Biochemist: The target is the acyl carrier protein AcpP from Mycobacteriales: MTNVDSPVAERVRRLVVAMAPAPPAEPDDRLRLIEDLGFDSLRLMELTLVLEQAFGLPRYRPEQLAGVRRIGDVVTLIEGAGL

The starting minibinder is: NSYKGMSPKRKEYVELASDDFADLIVKFMKKNKLKVKSEKDLLKVAKKWVKENLGMPGGTMEFFKRTPKLIFKSVMKKLQ

Predicted structure:
């Protein structure tokens, strides 16, 4: 509530948690996609496609996704797309 | 209905996420001249959207099936 970020960042967090196999009570940028939220490789691919659709982005290449491990990394990735 | 078993914070979050997905569905409906008049119609449209845009069934359909009333309500509001 007191933590104000860009509308893009907030939408990314909502979508990631909504897609999570093990959804948390609320988003937290420190949460790990696999270990905390329960994503596997297929669910991570689905998440990427949903985000591309939601933000009108071209398809991410696998090397662009390397190092994306936490919710905050997803936020940084999407914000870095020049929206 | 797993929505009713959620904590208050989780319910709010699910409602906001439902609005985000409703935006995607409404855009898809307008592009394809589709109509939704019930939760069953919504799930049919959602399945078509998933097939055409994601190519795979998965967690997105699980989310739609978990909270179809919330997404339907948001879709109908956005179509006003």
């Amino acid at each position: 509530m007191t933590n104000v970020d860009s509308p893009v960042a907030e939408r990314v967090r909502r979508l990631v948690v909504a897609m999570a196999p093990a959804p948390p009570a609320e988003p937290d940028d420190r949460l790990r996609l696999i270990e905390d939220l329960g994503f596997d490789s297929l669910r991570l691919m689905e998440l990427t496609l949903v985000l591309e659709q939601a933000f009108g982005l071209p398809r991410y290449r696998p090397e662009q996704l390397a190092g994306v491990r936490r919710i905050g990394d997803v936020v940084t990735l999407i914000e870095g797309a020049g929206l | 209905n797993s929505y009713k078993g959620m904590s208050p914070k989780r319910k709010e979050y699910v409602e906001l996420a439902s609005d985000d997905f409703a935006d995607l569905i409404v855009k898809f409906m307008k592009k394809n001249k589709l109509k939704v008049k019930s939760e069953k119609d919504l799930l049919k449209v959602a399945k078509k959207w998933v097939k055409e845009n994601l190519g795979m069934p998965g967690g997105t359909m699980e989310f739609f099936k978990r909270t179809p009333k919330l997404i339907f309500k948001s879709v109908m509001k956005k179509l006003q």

Every structure and binding outcome here is computed, not measured.

What happens with Y13L in the binder's first helix?

Structural biologist: Predicted binding is essentially unchanged. The tyrosine lies against target R14 and P27, while leucine keeps P27 and trades R14 for V17. This suggests that another hydrophobic side chain can stand in for the ring. The starting design remains the running best.

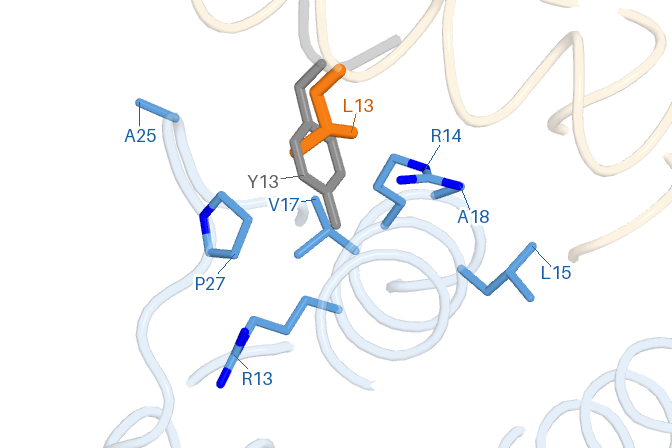
Binder Y13L near target R13, R14, V17 and P27, with the old side chain gray, the new one orange and target residues blue. Here and below, any dashes link polar atoms that lie close in one sampled model; the text counts only contacts that most of the models share.

Biochemist: How about W49Y in the second helix?

Structural biologist: That replacement is predicted to be neutral. Tryptophan rests against target Q53, and tyrosine keeps the contact while adding a hydrogen bond. Binder N53 also gains a backbone hydrogen bond to that glutamine, but binder F21 loses touch with target V50. The gains and the loss may cancel, and W49 stays.

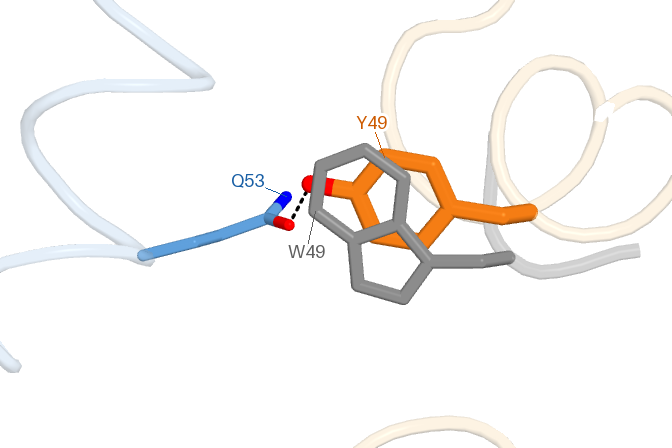
Binder W49Y beside target Q53.

Biochemist: And F63L in the third helix?

Structural biologist: The modelled interface deteriorates sharply. Phenylalanine sits against target A18, whereas the leucine candidate cannot be placed reliably on the target. A broad ring may cover the surface around that small alanine in a way leucine cannot. F63 is kept.

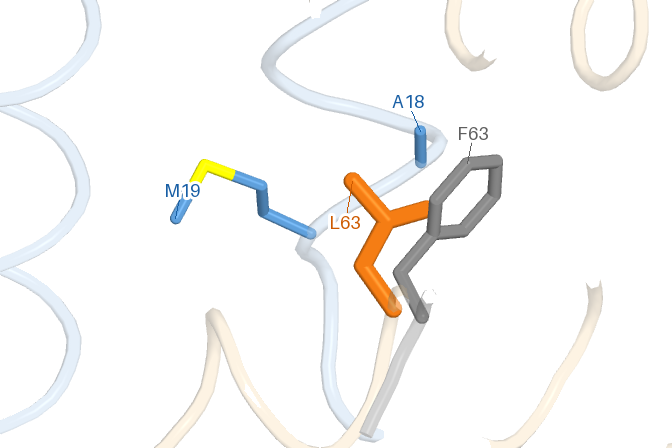
Binder F63L with target A18 and M19.

Biochemist: What does G58Y do, in the loop before that helix?

Structural biologist: It is expected to hurt. The glycine only grazes target E46, and with tyrosine the binding arrangement becomes uncertain. The loop may need glycine's backbone freedom or lack room for a ring, so glycine stays.

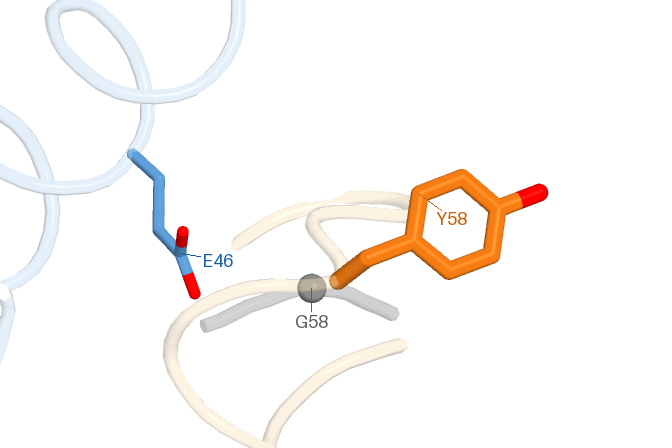
Binder G58Y next to target E46.

Biochemist: What about L54P in the second helix?

Structural biologist: This candidate comes out far behind in the prediction. Leucine makes hydrophobic contact with target L49 and V50, and the proline version has no dependable placement. Proline has a shorter reach and lacks the backbone NH used in helical hydrogen bonding, so it probably disturbs both contact and helix. L54 is retained.

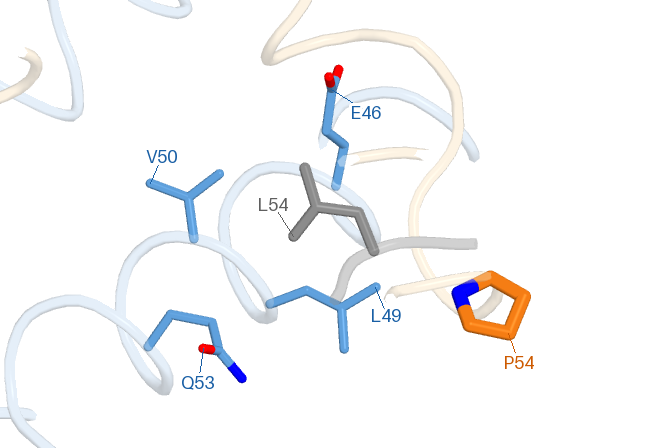
Binder L54P laid onto the earlier design's pose, with target E46, L49, V50 and Q53.

Biochemist: How does T60A in the third helix fare?

Structural biologist: The modelled interface improves. Threonine hydrogen-bonds to target E46 through both backbone and side chain. Alanine keeps the backbone bond and settles against target M19, while elsewhere binder R10 loses its packing with target P23. A small nonpolar group seems to suit the spot beside methionine, even at the cost of the hydroxyl's bond. T60A is carried forward in the new running best.

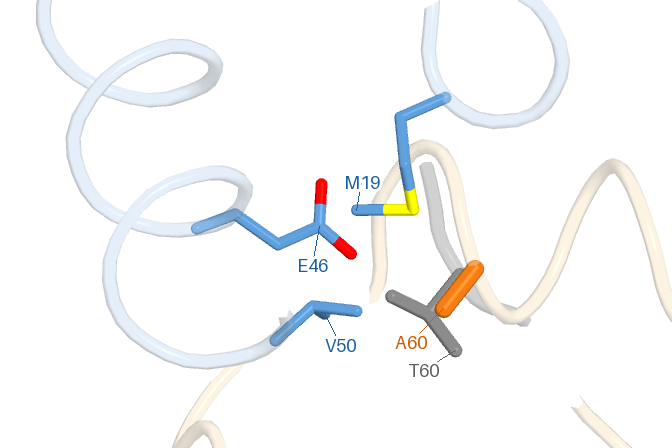
Binder T60A among target M19, E46 and V50.

Biochemist: From there, what is the effect of A60F?

Structural biologist: Predicted binding is greatly reduced. Phenylalanine preserves the contact with target M19 and the backbone bond to target E46, and binder F21 even gains contact with target A18. The contacts therefore do not explain the drop, although crowding by the ring is possible. Alanine stays.

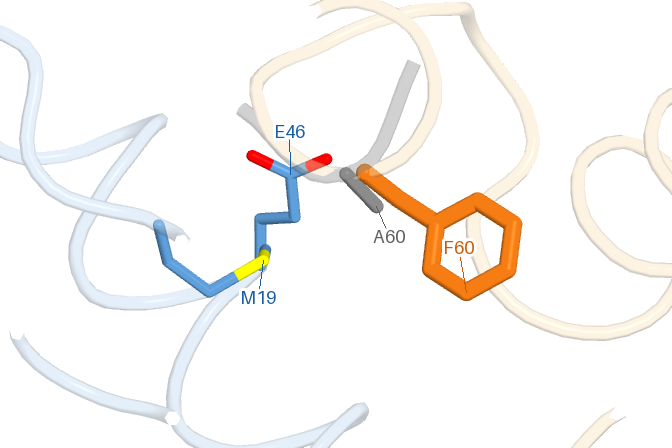
Binder A60F with target M19 and E46.

Biochemist: Back in the first helix, what about Y13K?

Structural biologist: It is predicted to be deleterious. In the running best, the tyrosine lies against target V17 and P27. Lysine keeps P27 and forms a salt bridge with target E26, but gives up V17. The charge pair apparently does not repay the lost hydrophobic contact, so Y13 remains.

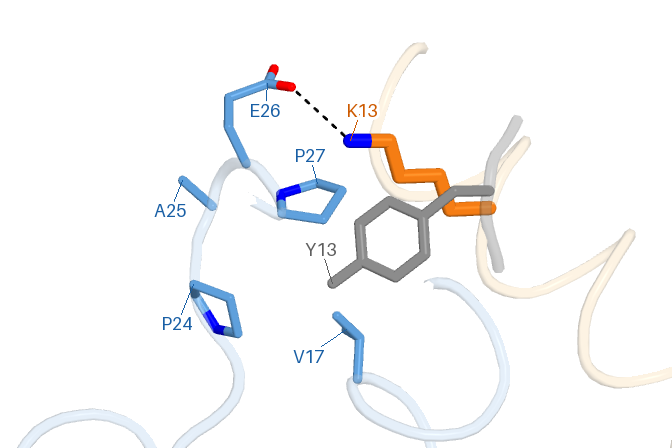
Binder Y13K near target V17, E26 and P27.

Biochemist: And A60I in the third helix?

Structural biologist: That is expected to hurt badly. Alanine touches target M19 and bonds to target E46 through its backbone, but the isoleucine candidate finds no convincing docked position. Together with the threonine and phenylalanine results, this suggests that small size matters here more than added hydrophobicity. A60 is kept.

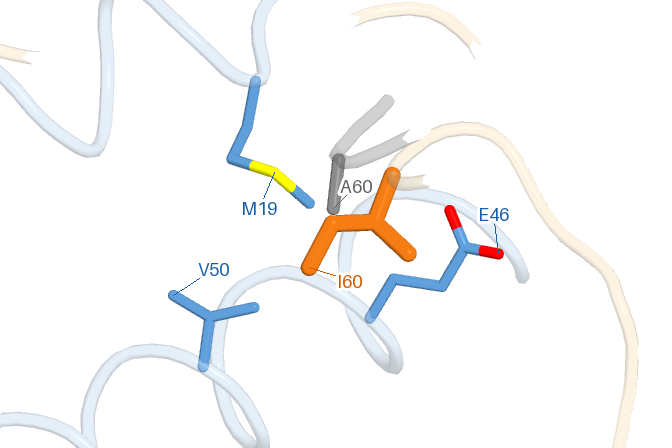
Binder A60I with target M19, E46 and V50.

Biochemist: What does F63L do now that A60 is in place?

Structural biologist: It again falls far behind in the prediction. The ring meets target A18 in the running best, and with leucine the complex cannot be modelled with confidence. T60A does not appear to relax the preference for phenylalanine, which stays.

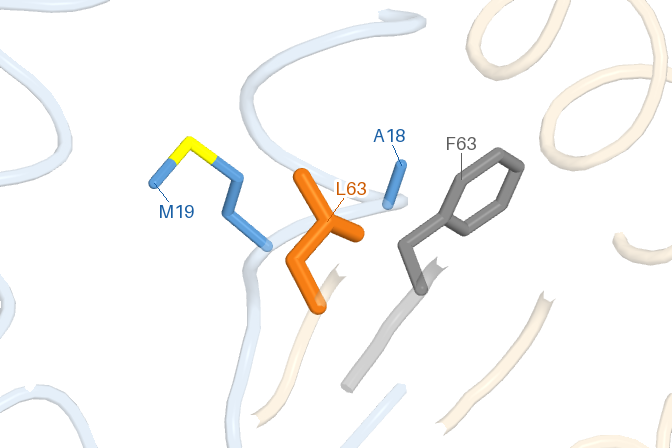
Binder F63L beside target A18 and M19.

Biochemist: How does Y13M compare with the running best?

Structural biologist: It comes out about level in the prediction. Methionine keeps the tyrosine's contacts with target V17 and P27 and adds R14. Binder W49 also gains a hydrogen bond to target Q53, and binder M56 reaches target L42. Extra contacts need not mean a better design, and the replacement is not adopted. Like leucine, methionine seems simply to supply adequate nonpolar surface.

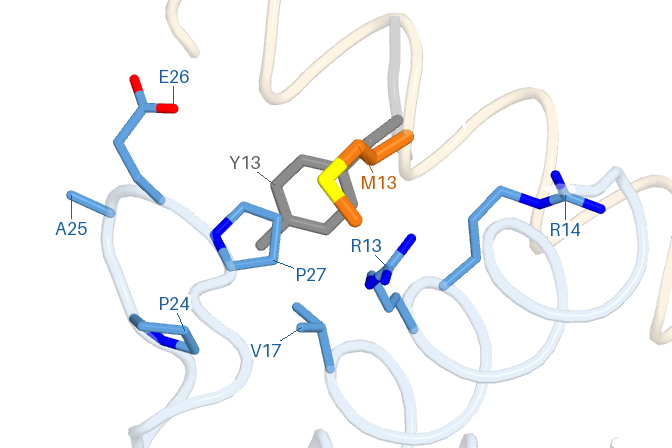
Binder Y13M near target R14, V17 and P27.

Biochemist: What about T67N, in the loop after the third helix?

Structural biologist: It is predicted to be beneficial. Neither threonine nor asparagine makes a lasting contact with the target, so the contacts offer no explanation. An effect on the binder's local conformation is conceivable. The running best now carries T60A + T67N.

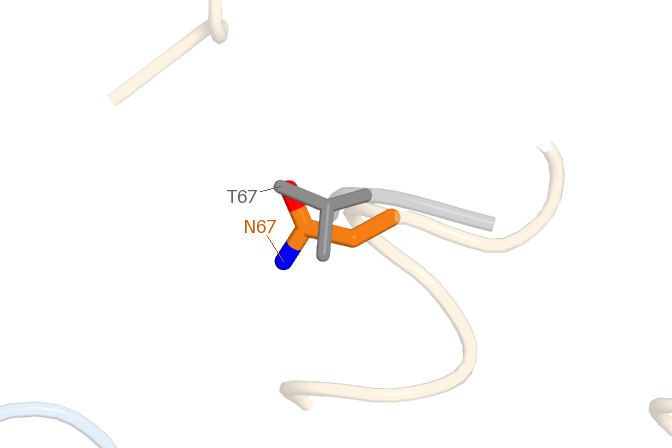
Binder T67N, with no target residue close enough to be drawn.

Biochemist: And K33G, in another loop?

Structural biologist: Predicted binding stays about the same. The position has no consistent contact with the target as either lysine or glycine, which may be why the side chain is dispensable. This replacement is not carried forward.

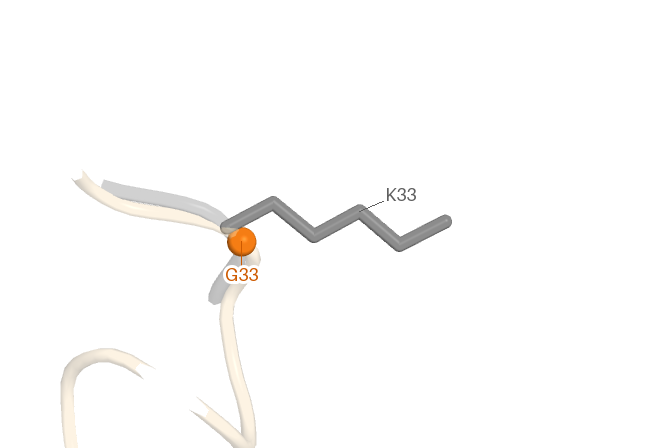
Binder K33G, with no target residue near enough to show.

Biochemist: How does W49Y behave in this running best?

Structural biologist: Once more it is predicted to be neutral. Here tryptophan only brushes target V50 and Q53. Tyrosine makes a hydrogen bond to target Q53, but binder N53 loses its own bond to that residue. It looks like an even exchange of partners, and W49 remains.

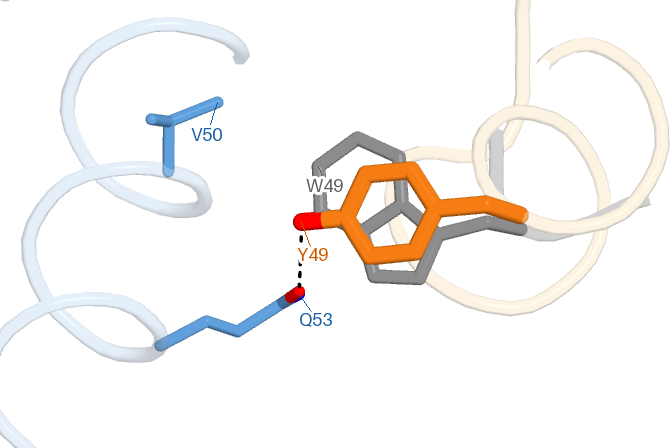
Binder W49Y with target V50 and Q53.

Biochemist: What happens with N53Q in the binder's second helix?

Structural biologist: The modelled interface deteriorates. Binder N53 both touches and hydrogen-bonds to target Q53, which happens to share its number. The replacement still touches it but loses the bond. Glutamine's extra methylene probably carries the amide out of position, so asparagine is retained.

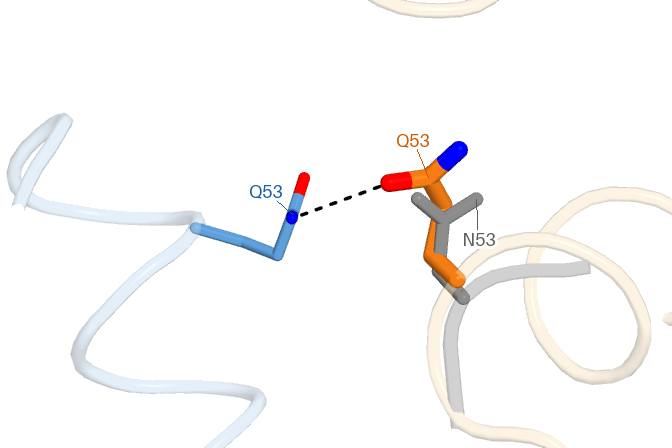
Binder N53Q beside the target's Q53.

Biochemist: And L24D in the first helix?

Structural biologist: Predicted binding is reduced. Leucine leans against target Q53 and A54, whereas aspartate finds no stable partner, and binder F21 loses target M19. Elsewhere, binder K9 gains contact with target P27, and binder Y13 touches target R13 and hydrogen-bonds to target E10. Those additions seem not to offset exchanging a hydrophobic contact for a short, charged group. L24 stays.

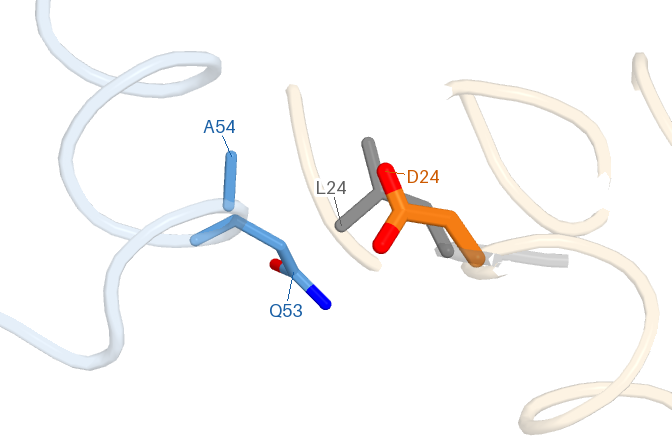
Binder L24D with target Q53 and A54.

Biochemist: What does L54P do alongside T60A + T67N?

Structural biologist: It is predicted to be strongly deleterious here too. Leucine still nestles against target L49 and V50, and proline again leaves the binder's placement unresolved. Lost packing and a distorted helix remain plausible causes. The running best is unchanged.

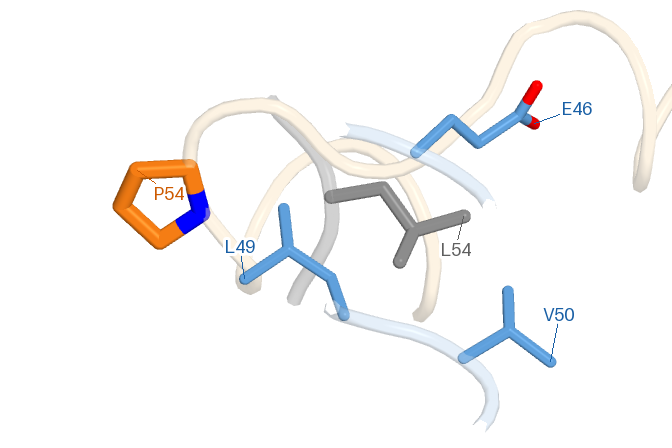
Binder L54P superimposed on the earlier design's pose, with target E46, L49 and V50.

Biochemist: How about F63E in the third helix?

Structural biologist: The modelled interface deteriorates severely. Glutamate still reaches target A18, as phenylalanine does, but binder L54 loses target V50. Meanwhile binder R10 gains a hydrogen bond to the backbone of target P24, and binder F21 and W49 pick up target A18 and V50, respectively. A carboxylate is probably costly on this nonpolar patch, and since leucine also fares poorly, the ring's size or shape likely matters as well. F63 is kept.

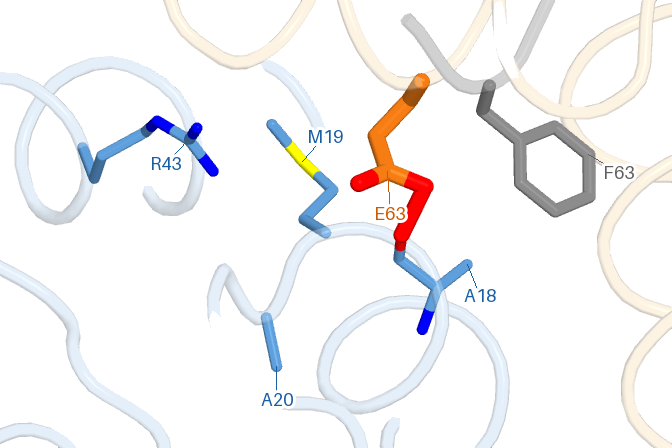
Binder F63E among target A18, M19, A20 and R43.

Biochemist: What is the effect of R10M in the first helix?

Structural biologist: This candidate comes out ahead in the prediction. Arginine only skims target P23 and A25, whereas methionine fits against target V17, P24 and P27. Binder S7 also gains hydrogen bonds to the backbone of target A25 and to target E26, although binder L24 loses target A54. A flexible nonpolar chain seems to suit this valine and proline surface, and may help the neighbouring binder loop settle. R10M joins the running best.

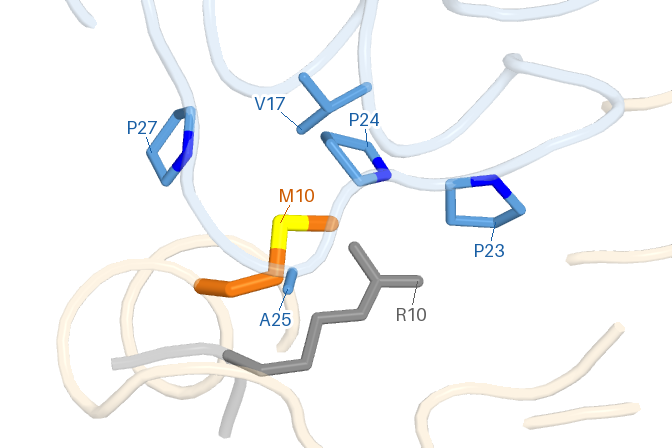
Binder R10M with target V17, P23, P24, A25 and P27.

Biochemist: Which design is best overall?

Structural biologist: The one with R10M + T60A + T67N. It comes out far ahead of the starting design in the prediction, and its interface is modelled with confidence.

Its sequence is: NSYKGMSPKMKEYVELASDDFADLIVKFMKKNKLKVKSEKDLLKVAKKWVKENLGMPGGAMEFFKRNPKLIFKSVMKKLQ

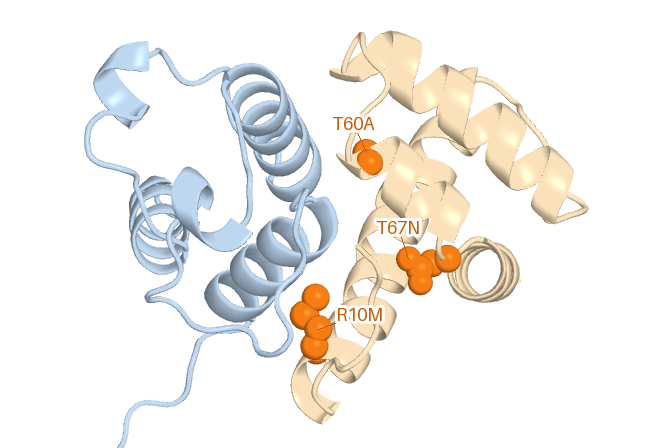
The whole final complex, with the target pale blue, the binder pale orange and the side chains changed by R10M + T60A + T67N as orange spheres.

Biochemist: So what does this target want from a binder?

Structural biologist: The predictions favor well-fitted hydrophobic side chains bordered by polar contacts. On the binder, that means phenylalanine at 63 over target A18, leucine at 54 against target L49 and V50, and a small alanine at 60 beside target M19. Methionine at 10 suits target V17, P24 and P27. Nearby, position 13 accepts tyrosine, leucine or methionine. Around target Q53, the predictions favor leucine at 24 and asparagine at 53, with either tryptophan or tyrosine at 49. Asparagine at 67 is also favored, for reasons the contacts do not reveal.

In the final model, binder F21 covers target L15, M19 and V50, and the backbone of binder G59 and A60 hydrogen-bonds to target E46. Salt bridges join binder D20 to target R11 and R14, binder E62 to target R43, and binder K9 to target E10. No candidate isolates the value of these interactions.

The predictions argue against larger side chains at binder position 60, proline at 54, and leucine or glutamate at 63. Less strongly, they disfavor tyrosine in place of glycine at 58, lysine at 13, aspartate at 24 and glutamine at 53.